# Mutating a minibinder against a bacterial salicylate esterase

The target was a bacterial salicylate esterase.

Target sequence: MEQNCLNDGESLRDSIPPRCQALFDSLARESDDRTMVMPFEMWREVLLNDADLELARSSYARLSPEPYQPWLDKLDLKQFYSLRIPKSYLYCTEDNVLPQGDWGWHPRMSSRLGLFRFVQMSGSHEVMFSNPVGLAEKMIAAGRD

Starting binder sequence: MEFDSVDDQIDYVLDAAERLRRSGRARLIDVPSGGMIIASTRDPRARATADELARRFSRFFRPFRDRYEARRR

Backbone model:
């Protein structure tokens, strides 16, 4: 059975496709301080693909380099998977940060939760910029009872 | 709703997440958009576990991450 398994002891880097791994490695290598500077074109076209140019530029101006080391740190997920509380997964239908198929968001990443309430909304990976009120409403809905 | 700045949009979402976290509705919410994990639970062990995972899974850019972590403390 092919599973997009979340393995205890893996890093976030291990969870993304090899070409994405190479991109993030390259961004960090080109920096002086082991950070990844998001290219504007990637921000606008992939991460915030549900917004116009003006919003993409104003939100991009608020970004700073992302630390690389946390992507490499191994995850200890034993306690997380032992939690006995209901779980919800909020999926944004235009989130194309991960490709469809074996490396995608749903069902691979969502299946890490086991049983969960599935809540979805339209929007990009960065929907907090394009529809912050809608995101807040869906988070509240996901958290009900 | 109108926002004066992108910072206000960020704060609106983060304030909603923190209010949800404190509500004690006994549910863990995984939000890959923005890298948020919210534990709305009165169980302190579950809350502490979710807070730790949120720190490890969050891919917030630095100003955003600082605000998110400050609210969770």
């Amino acid at each position: 059975m092919e599973q997009n398994c979340l393995n205890d002891g893996e890093s976030l880097r291990d969870s993304i496709p090899p070409r994405c791994q190479a991109l993030f490695d390259s961004l960090a290598r080109e920096s002086d301080d082991r950070t990844m500077v998001m290219p504007f074109e990637m921000w606008r076209e992939v991460l915030l693909n549900d917004a116009d140019l003006e919003l993409a530029r104003s939100s991009y101006a608020r970004l700073s380099p992302e630390p690389y080391q946390p992507w490499l740190d191994k995850l200890d997920l034993k306690q997380f998977y032992s939690l006995r509380i209901p779980k919800s997964y909020l999926y944004c239908t235009e989130d194309n940060v991960l490709p469809q198929g074996d490396w995608g968001w749903h069902p691979r990443m969502s299946s890490r939760l086991g049983l969960f309430r599935f809540v979805q909304m339209s929007g990009s990976h960065e929907v907090m910029f394009s529809n912050p009120v809608g995101l807040a409403e869906k988070m509240i809905a996901a958290g009900r009872d | 709703m109108e926002f004066d700045s992108v910072d206000d949009q960020i704060d609106y979402v983060l304030d909603a997440a923190e209010r949800l976290r404190r509500s004690g509705r006994a549910r863990l919410i995984d939000v890959p958009s923005g890298g948020m994990i919210i534990a709305s639970t009165r169980d302190p062990r579950a809350r502490a576990t979710a807070d730790e995972l949120a720190r490890r899974f969050s891919r917030f850019f630095r100003p955003f991450r600082d605000r998110y972590e400050a609210r969770r403390r």

All structures and binding outcomes described here were computed, not measured.

## Trial 1

Together, V13I, L53M, F57Y and R59L reduced predicted binding relative to the starting design. Binder Ile13 kept valine's contacts with target Met128, Pro132 and Leu135 and added Ala136, while binder Met53 stayed against target Phe80. The more polar Tyr57 of the binder exchanged target Leu12 for Leu77, and Leu59 found no steady partner. The binder also shifted, and no single mutation could be blamed.

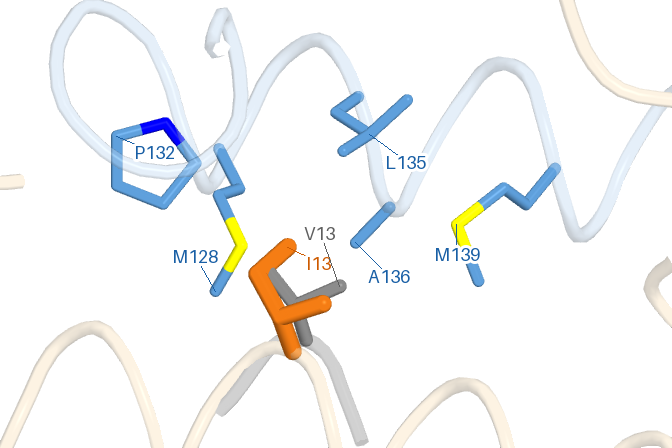
V13I, with the old side chain in gray, the new one in orange, and target Met128, Pro132, Leu135, Ala136 and Met139 in blue. Here and below, any dashes link polar atoms that lie close in one sampled model; only those that persist from model to model count as bonds in the text.

## Trial 2

V13L with R59W greatly reduced predicted binding. Binder Leu13 touched the same target residues as valine, and Trp59 made no lasting contact. The binder moved, and its Arg27 lost hydrogen bonds to target Lys87 and Ser88. Both larger replacements for Val13 had now accompanied a shift, suggesting limited room there, although position 59 changed each time too.

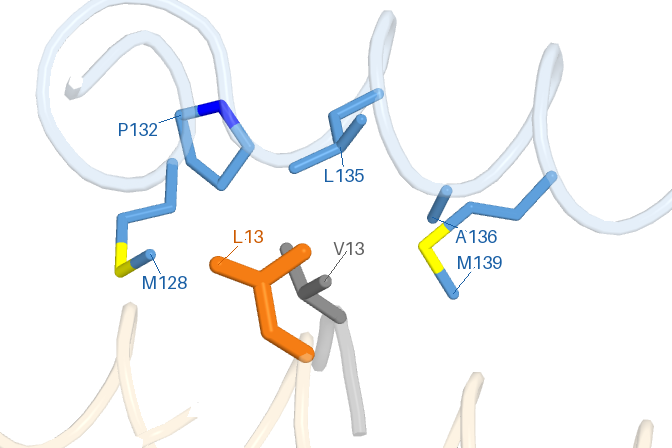
V13L beside target Met128, Pro132, Leu135, Ala136 and Met139.

## Trial 3

With R27A and A46F, predicted binding was reduced. Binder Arg27 had touched target Pro86 and Gly143 and hydrogen-bonded to Ser88 and the backbones of Lys87 and Arg144; alanine kept none of this. Binder Phe46 settled against target Leu83, but the pose changed, and binder Leu28 lost its backbone hydrogen bond to target Pro86.

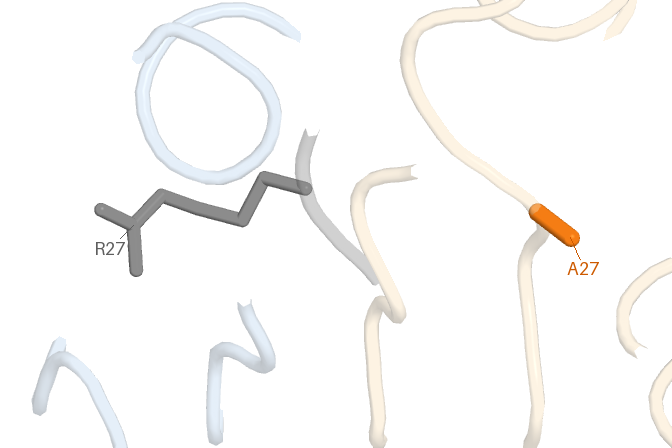
R27A, with the old binder laid onto the new pose and no target residue near enough to draw.

## Trial 4

R27Y and G34Q left predicted binding essentially unchanged, so the starting design remained the running best. Binder Tyr27 gave up all of arginine's contacts, and Gln34, like glycine, only grazed target His125. Arg27 therefore looked dispensable, perhaps because repulsion from target Arg117 offset its hydrogen bonds. Its removal alone was unlikely to explain the previous trial.

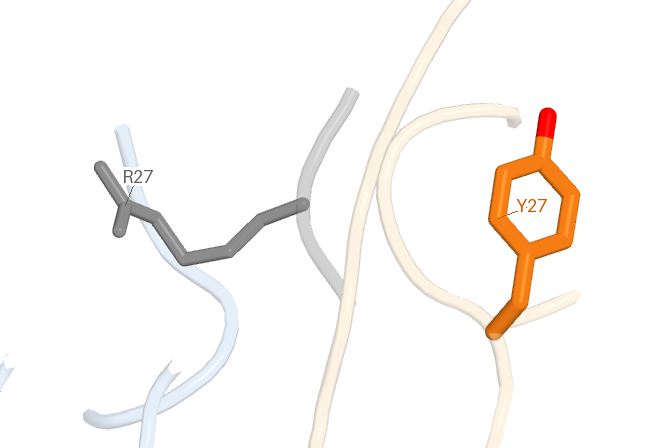
R27Y, with the old binder superimposed on the new pose and no target residue within drawing range.

## Trial 5

The combination of L20F, A46R, F57W and R62K sharply reduced predicted binding. Binder Leu20 had rested on target Met139, and binder Phe57 on target Leu12 and Leu75; the other two positions had been marginal. Larger rings may have crowded these hydrophobic sites, but the mutant could not be placed reliably enough to tell.

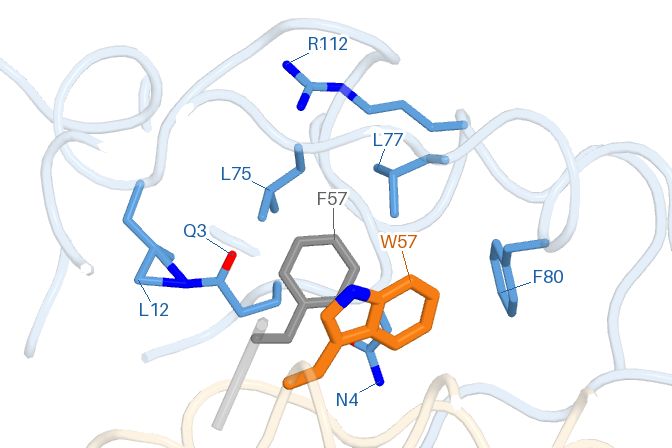
F57W amid target residues including Leu12, Leu75, Leu77 and Phe80.

## Trial 6

Pairing L28I with R45Q reduced predicted binding. Binder Leu28 had lain against target Phe80, Ile85 and Lys87, with backbone hydrogen bonds to Pro86 and Ser88. Isoleucine, which branches closer to the backbone, held none of these as the binder shifted. Binder Gln45 merely brushed target Gln79, and new contacts elsewhere apparently did not compensate.

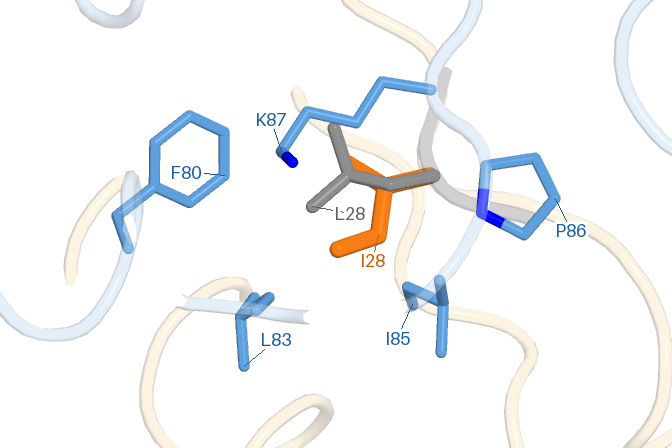
L28I near target Phe80, Leu83, Ile85, Pro86 and Lys87.

## Trial 7

After V6A and A46E, predicted binding was reduced. In the binder's first helix, Val6 had fitted against target Ser58, Ser59, Arg62 and Phe129, whereas the shorter alanine reached only Arg62. That lost packing was a plausible cause, though binder Glu46 also put a charge near the hydrophobic target residues Leu83 and Ile85.

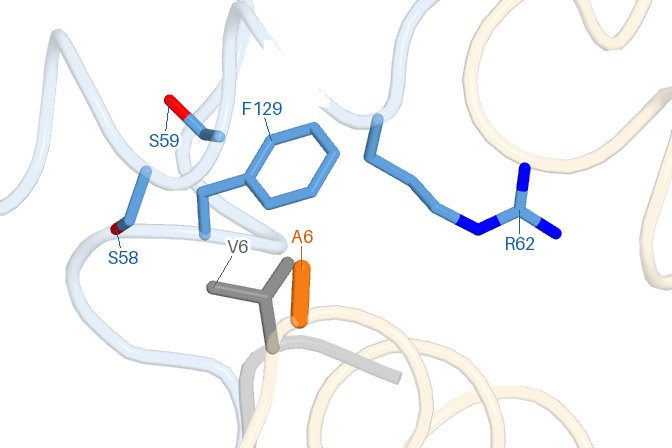
V6A with target Ser58, Ser59, Arg62 and Phe129.

## Trial 8

F3Y and Y12M brought a large reduction in predicted binding. The rings of binder Phe3 and Tyr12 had both covered target Pro132 and Val133, with the tyrosine also reaching Ala136. No dependable pose emerged for the mutant. The patch may have been sensitive to an added hydroxyl at position 3, a missing ring at position 12, or both.

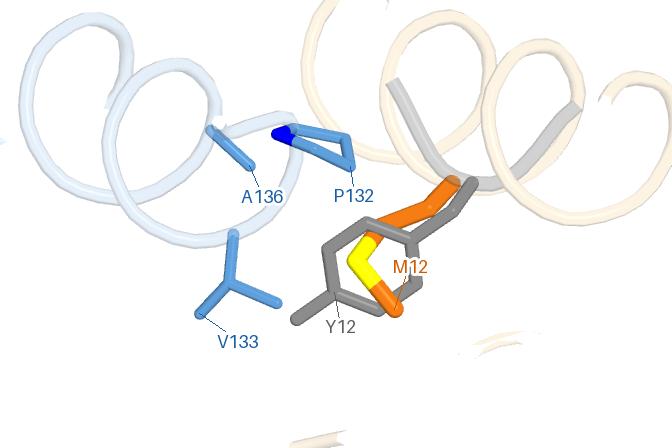
Y12M next to target Pro132, Val133 and Ala136.

## Trial 9

Q9R and Y12F improved predicted binding, and both were carried into the running best. Binder Arg9 preserved glutamine's hydrogen bond to the backbone of target Phe129 and its contact with Pro132, while the longer side chain added packing against target Leu55 and Phe129. Binder Phe12 still covered target Pro132, Val133 and Ala136, so those contacts did not need the hydroxyl. Arginine's extra reach offered one explanation, but the mutations were not tested separately.

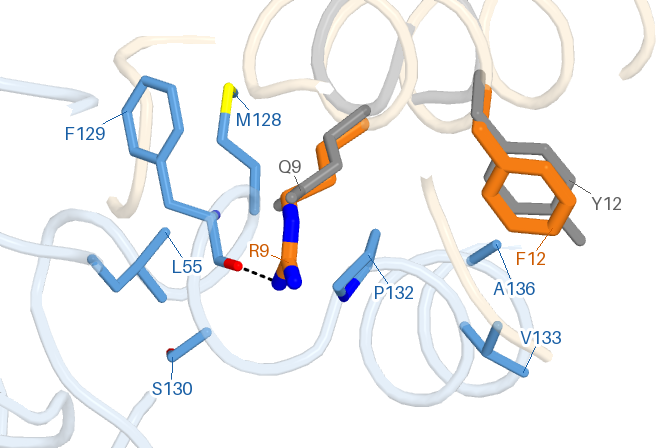
Q9R and Y12F among target residues including Leu55, Phe129, Pro132, Val133 and Ala136.

## Trial 10

With A26V and D30V, predicted binding was about the same, and neither was kept. Binder Val26 gained a contact with target Ile85. Binder Val30 retained aspartate's backbone hydrogen bonds to target Ser88 and Leu90 and its contact with Tyr89, and added Leu113. Although binder Val31 let go of target Met139, the contacts did not clearly explain why the added packing achieved so little.

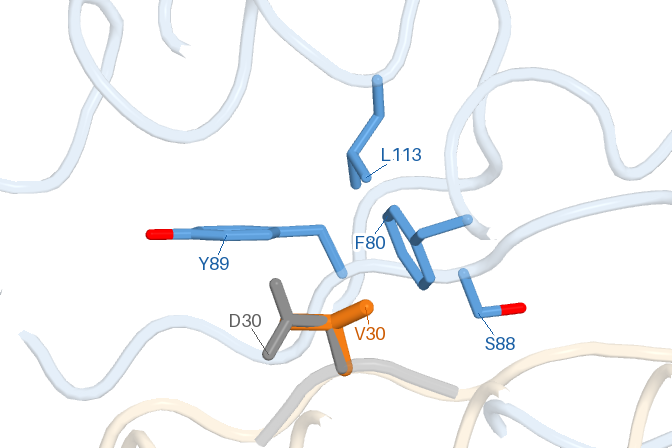
D30V alongside target Phe80, Ser88, Tyr89 and Leu113.

## Trial 11

Introducing L28P and R67Y improved predicted binding, giving a new running best. Proline has no backbone NH to donate, and binder Pro28 abandoned leucine's pairing with target Pro86 and Ser88 to lie against Met139. The binder settled differently: its second strand now formed a backbone hydrogen bond from Met36 to target Leu90, while its Ile29 met target Phe80 and its Pro32 met target Leu12.

Binder Tyr67 had no stable partner, but replacing Arg67 removed a positive charge near target Arg62. Either the rearrangement or the relief of repulsion could have helped.

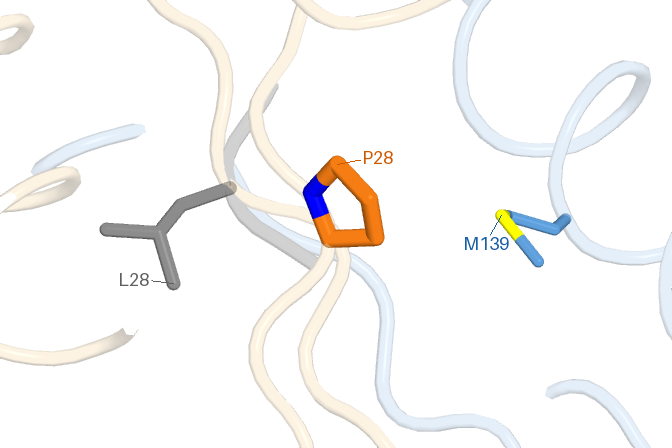
L28P and target Met139, with the old binder overlaid on the new pose.

## Trial 12

A39V combined with R59I reduced predicted binding. Binder Val39 pressed on target Phe80 and Lys87, which alanine had only skimmed, while binder Ile59 made glancing contact with target Glu66. Binder Ile29 lost its hold on target Phe80, so the valine may have displaced an existing contact in making its own.

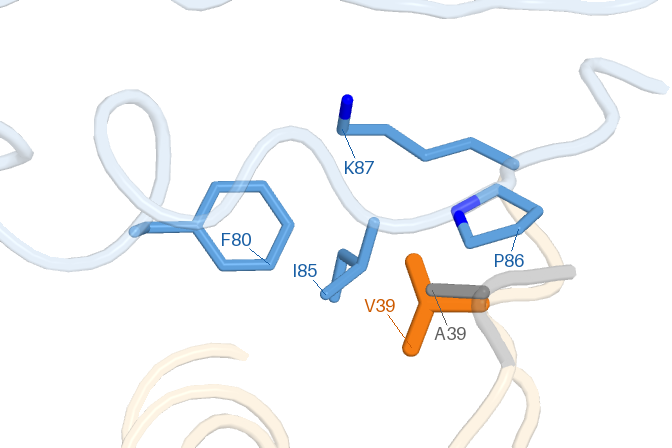
A39V beside target Phe80, Ile85, Pro86 and Lys87.

## Trial 13

Under V6I and A50K, predicted binding was greatly reduced. Binder Ile6 kept target Ser58, Ser59 and Phe129 and added Arg62, whereas binder Lys50 lost alanine's faint contact with target Phe80. The pose shifted, separating binder Ala17 from target Met139 and binder Ile37 from target Lys87. Extra bulk at position 6 or a long, charged side chain at position 50 might have forced the movement.

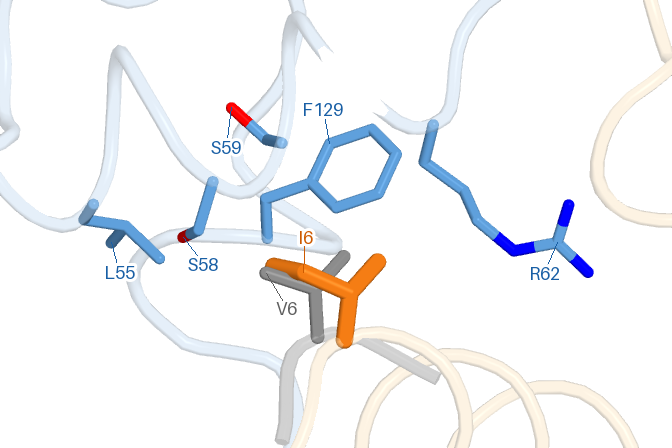
V6I with target Leu55, Ser58, Ser59, Arg62 and Phe129.

## Trial 14

R9A and the reversion P28L reduced predicted binding. Binder Ala9 touched only target Pro132, losing Leu55 and both the packing and the hydrogen bond at Phe129. Binder Leu28 recovered its backbone pairing with target Pro86 and Ser88, while the bond between binder Met36 and target Leu90 disappeared. This was consistent with a benefit from Arg9, Pro28 or both, without separating them.

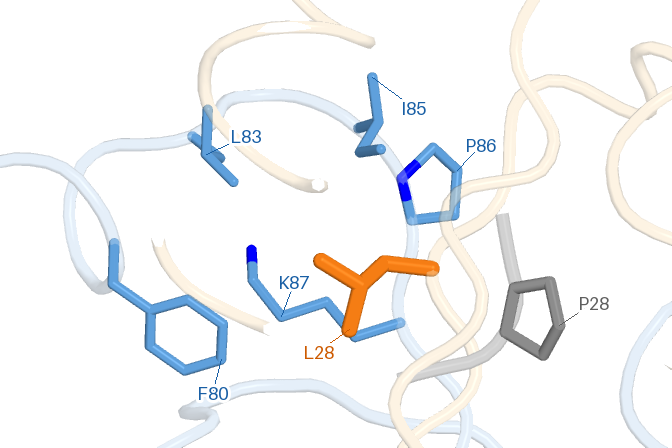
P28L near target Phe80, Leu83, Ile85, Pro86 and Lys87, with the old binder laid onto the new pose.

## Trial 15

F3V, R45E, A50R and R65L together reduced predicted binding by a wide margin. In the running best, binder Phe3 had covered target Pro132 and Val133, binder Arg45 had leaned on target Leu83, and binder Arg65 had hydrogen-bonded to the backbone of target Pro65. Binder Ala50 had sat near target Phe80. The mutant's placement was too uncertain to show which change mattered.

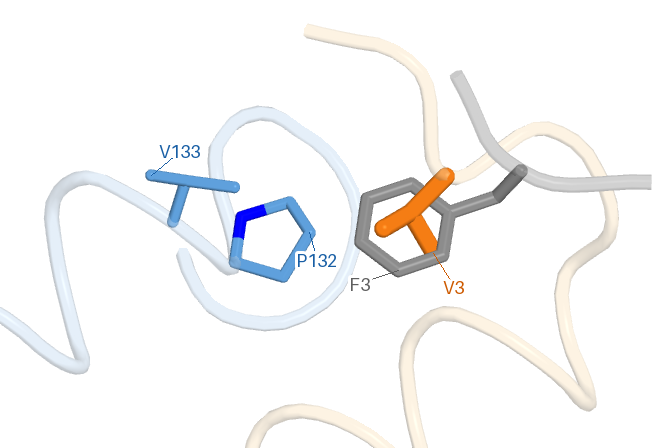
F3V next to target Pro132 and Val133.

## Trial 16

When R9M and F60Y were introduced, predicted binding was strongly reduced. Methionine's side chain could not donate a hydrogen bond as binder Arg9 had to the backbone of target Phe129. Tyrosine added a hydroxyl where binder Phe60 had nestled among target Leu12, Pro70 and Trp71, a largely nonpolar group. Either could have been costly, but there was no trustworthy pose to inspect.

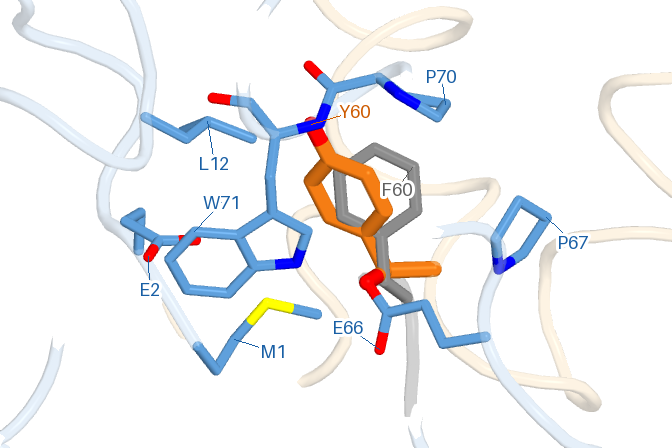
F60Y among target residues including Leu12, Glu66, Pro67, Pro70 and Trp71.

## Trial 17

D30F, M36I, R59I and F64L improved predicted binding, and all four entered the running best. Binder Asp30 had lacked a steady partner in the rearranged pose, whereas phenylalanine reached target Met128 and Met139, whose flexible, nonpolar side chains suit an aromatic ring. Binder Ile36 kept the backbone bond to target Leu90 and the contact with Met139, and added Leu135.

Binder Ile59 gained target Pro70, while binder Leu64 lost phenylalanine's contact with target Met128. Fuller packing around the target's methionines was a reasonable explanation, though no mutation was isolated, and R59I had also appeared in the reduction of trial 12.

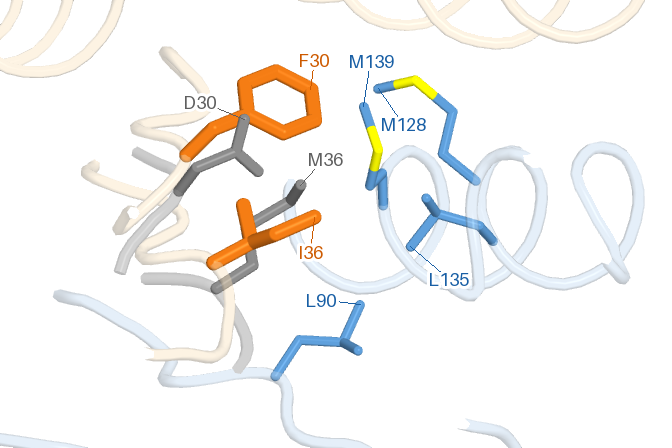
M36I and D30F with target Leu90, Met128, Leu135 and Met139.

## Trial 18

R19N and A46P greatly reduced predicted binding. The shorter Asn19 of the binder lost arginine's contact with target Ile140. Binder Pro46 touched target Leu83 as well as Ile85, but proline may have distorted the binder's second helix. As the pose shifted, binder Ala16 also left target Ile140, and binder Pro28 left target Met139.

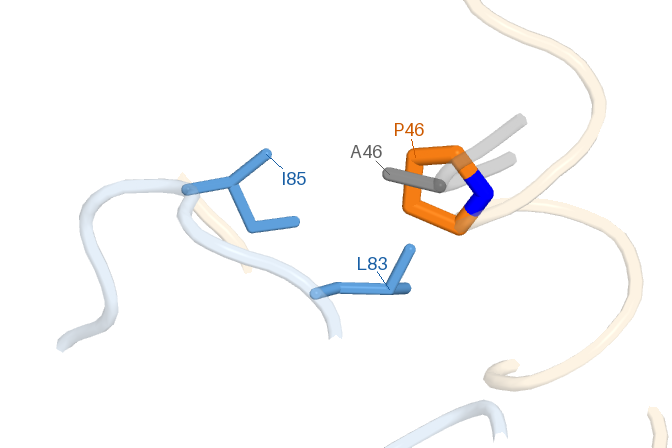
A46P beside target Leu83 and Ile85.

## The overall best design

The design from trial 17 was the overall best, with predicted binding greatly improved over the start and a confidently modelled interface. It carried Q9R, Y12F, L28P, D30F, M36I, R59I, F64L and R67Y.

Final binder sequence: MEFDSVDDRIDFVLDAAERLRRSGRARPIFVPSGGIIIASTRDPRARATADELARRFSIFFRPLRDYYEARRR

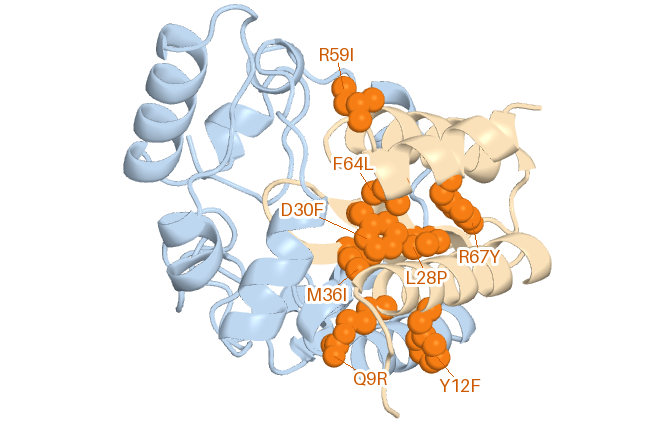
The whole final complex, with the target in pale blue, the binder in pale orange and the side chains that differ from the start as orange spheres.

## What this target wants from a binder

The predictions favored a closely fitted, mostly hydrophobic face along the target's stretch from Met128 to Ile140. On the binder, this meant aromatic rings at positions 3 and 12 over target Pro132 and Val133, compact valines at 6 and 13, and a long hydrogen-bond donor, arginine, at 9 to reach the backbone of target Phe129. Binder Asp7 supplied a salt bridge to target Arg62, and the favored design had no competing positive charge at position 67.

In the binder's strands, the predictions favored Pro28, Phe30 and Ile36 gathered around target Met139, with the second strand hydrogen-bonded to the backbones of target Pro86, Ser88 and Leu90. Further nonpolar packing came from binder Leu53 on target Phe80 and from binder Phe57 and Phe60 around target Leu12.

Because mutations always came in groups, preferences at single positions remained inferences. With that limit, the predictions argued against resizing binder Val6, enlarging Val13, replacing Ala46, putting a long positive side chain at 50, or exchanging the phenylalanines at 3, 57 and 60, even for tyrosine. They favored added hydrophobic contact where the rest of the interface could accommodate it, and often disfavored designs that gained a contact locally while losing others elsewhere.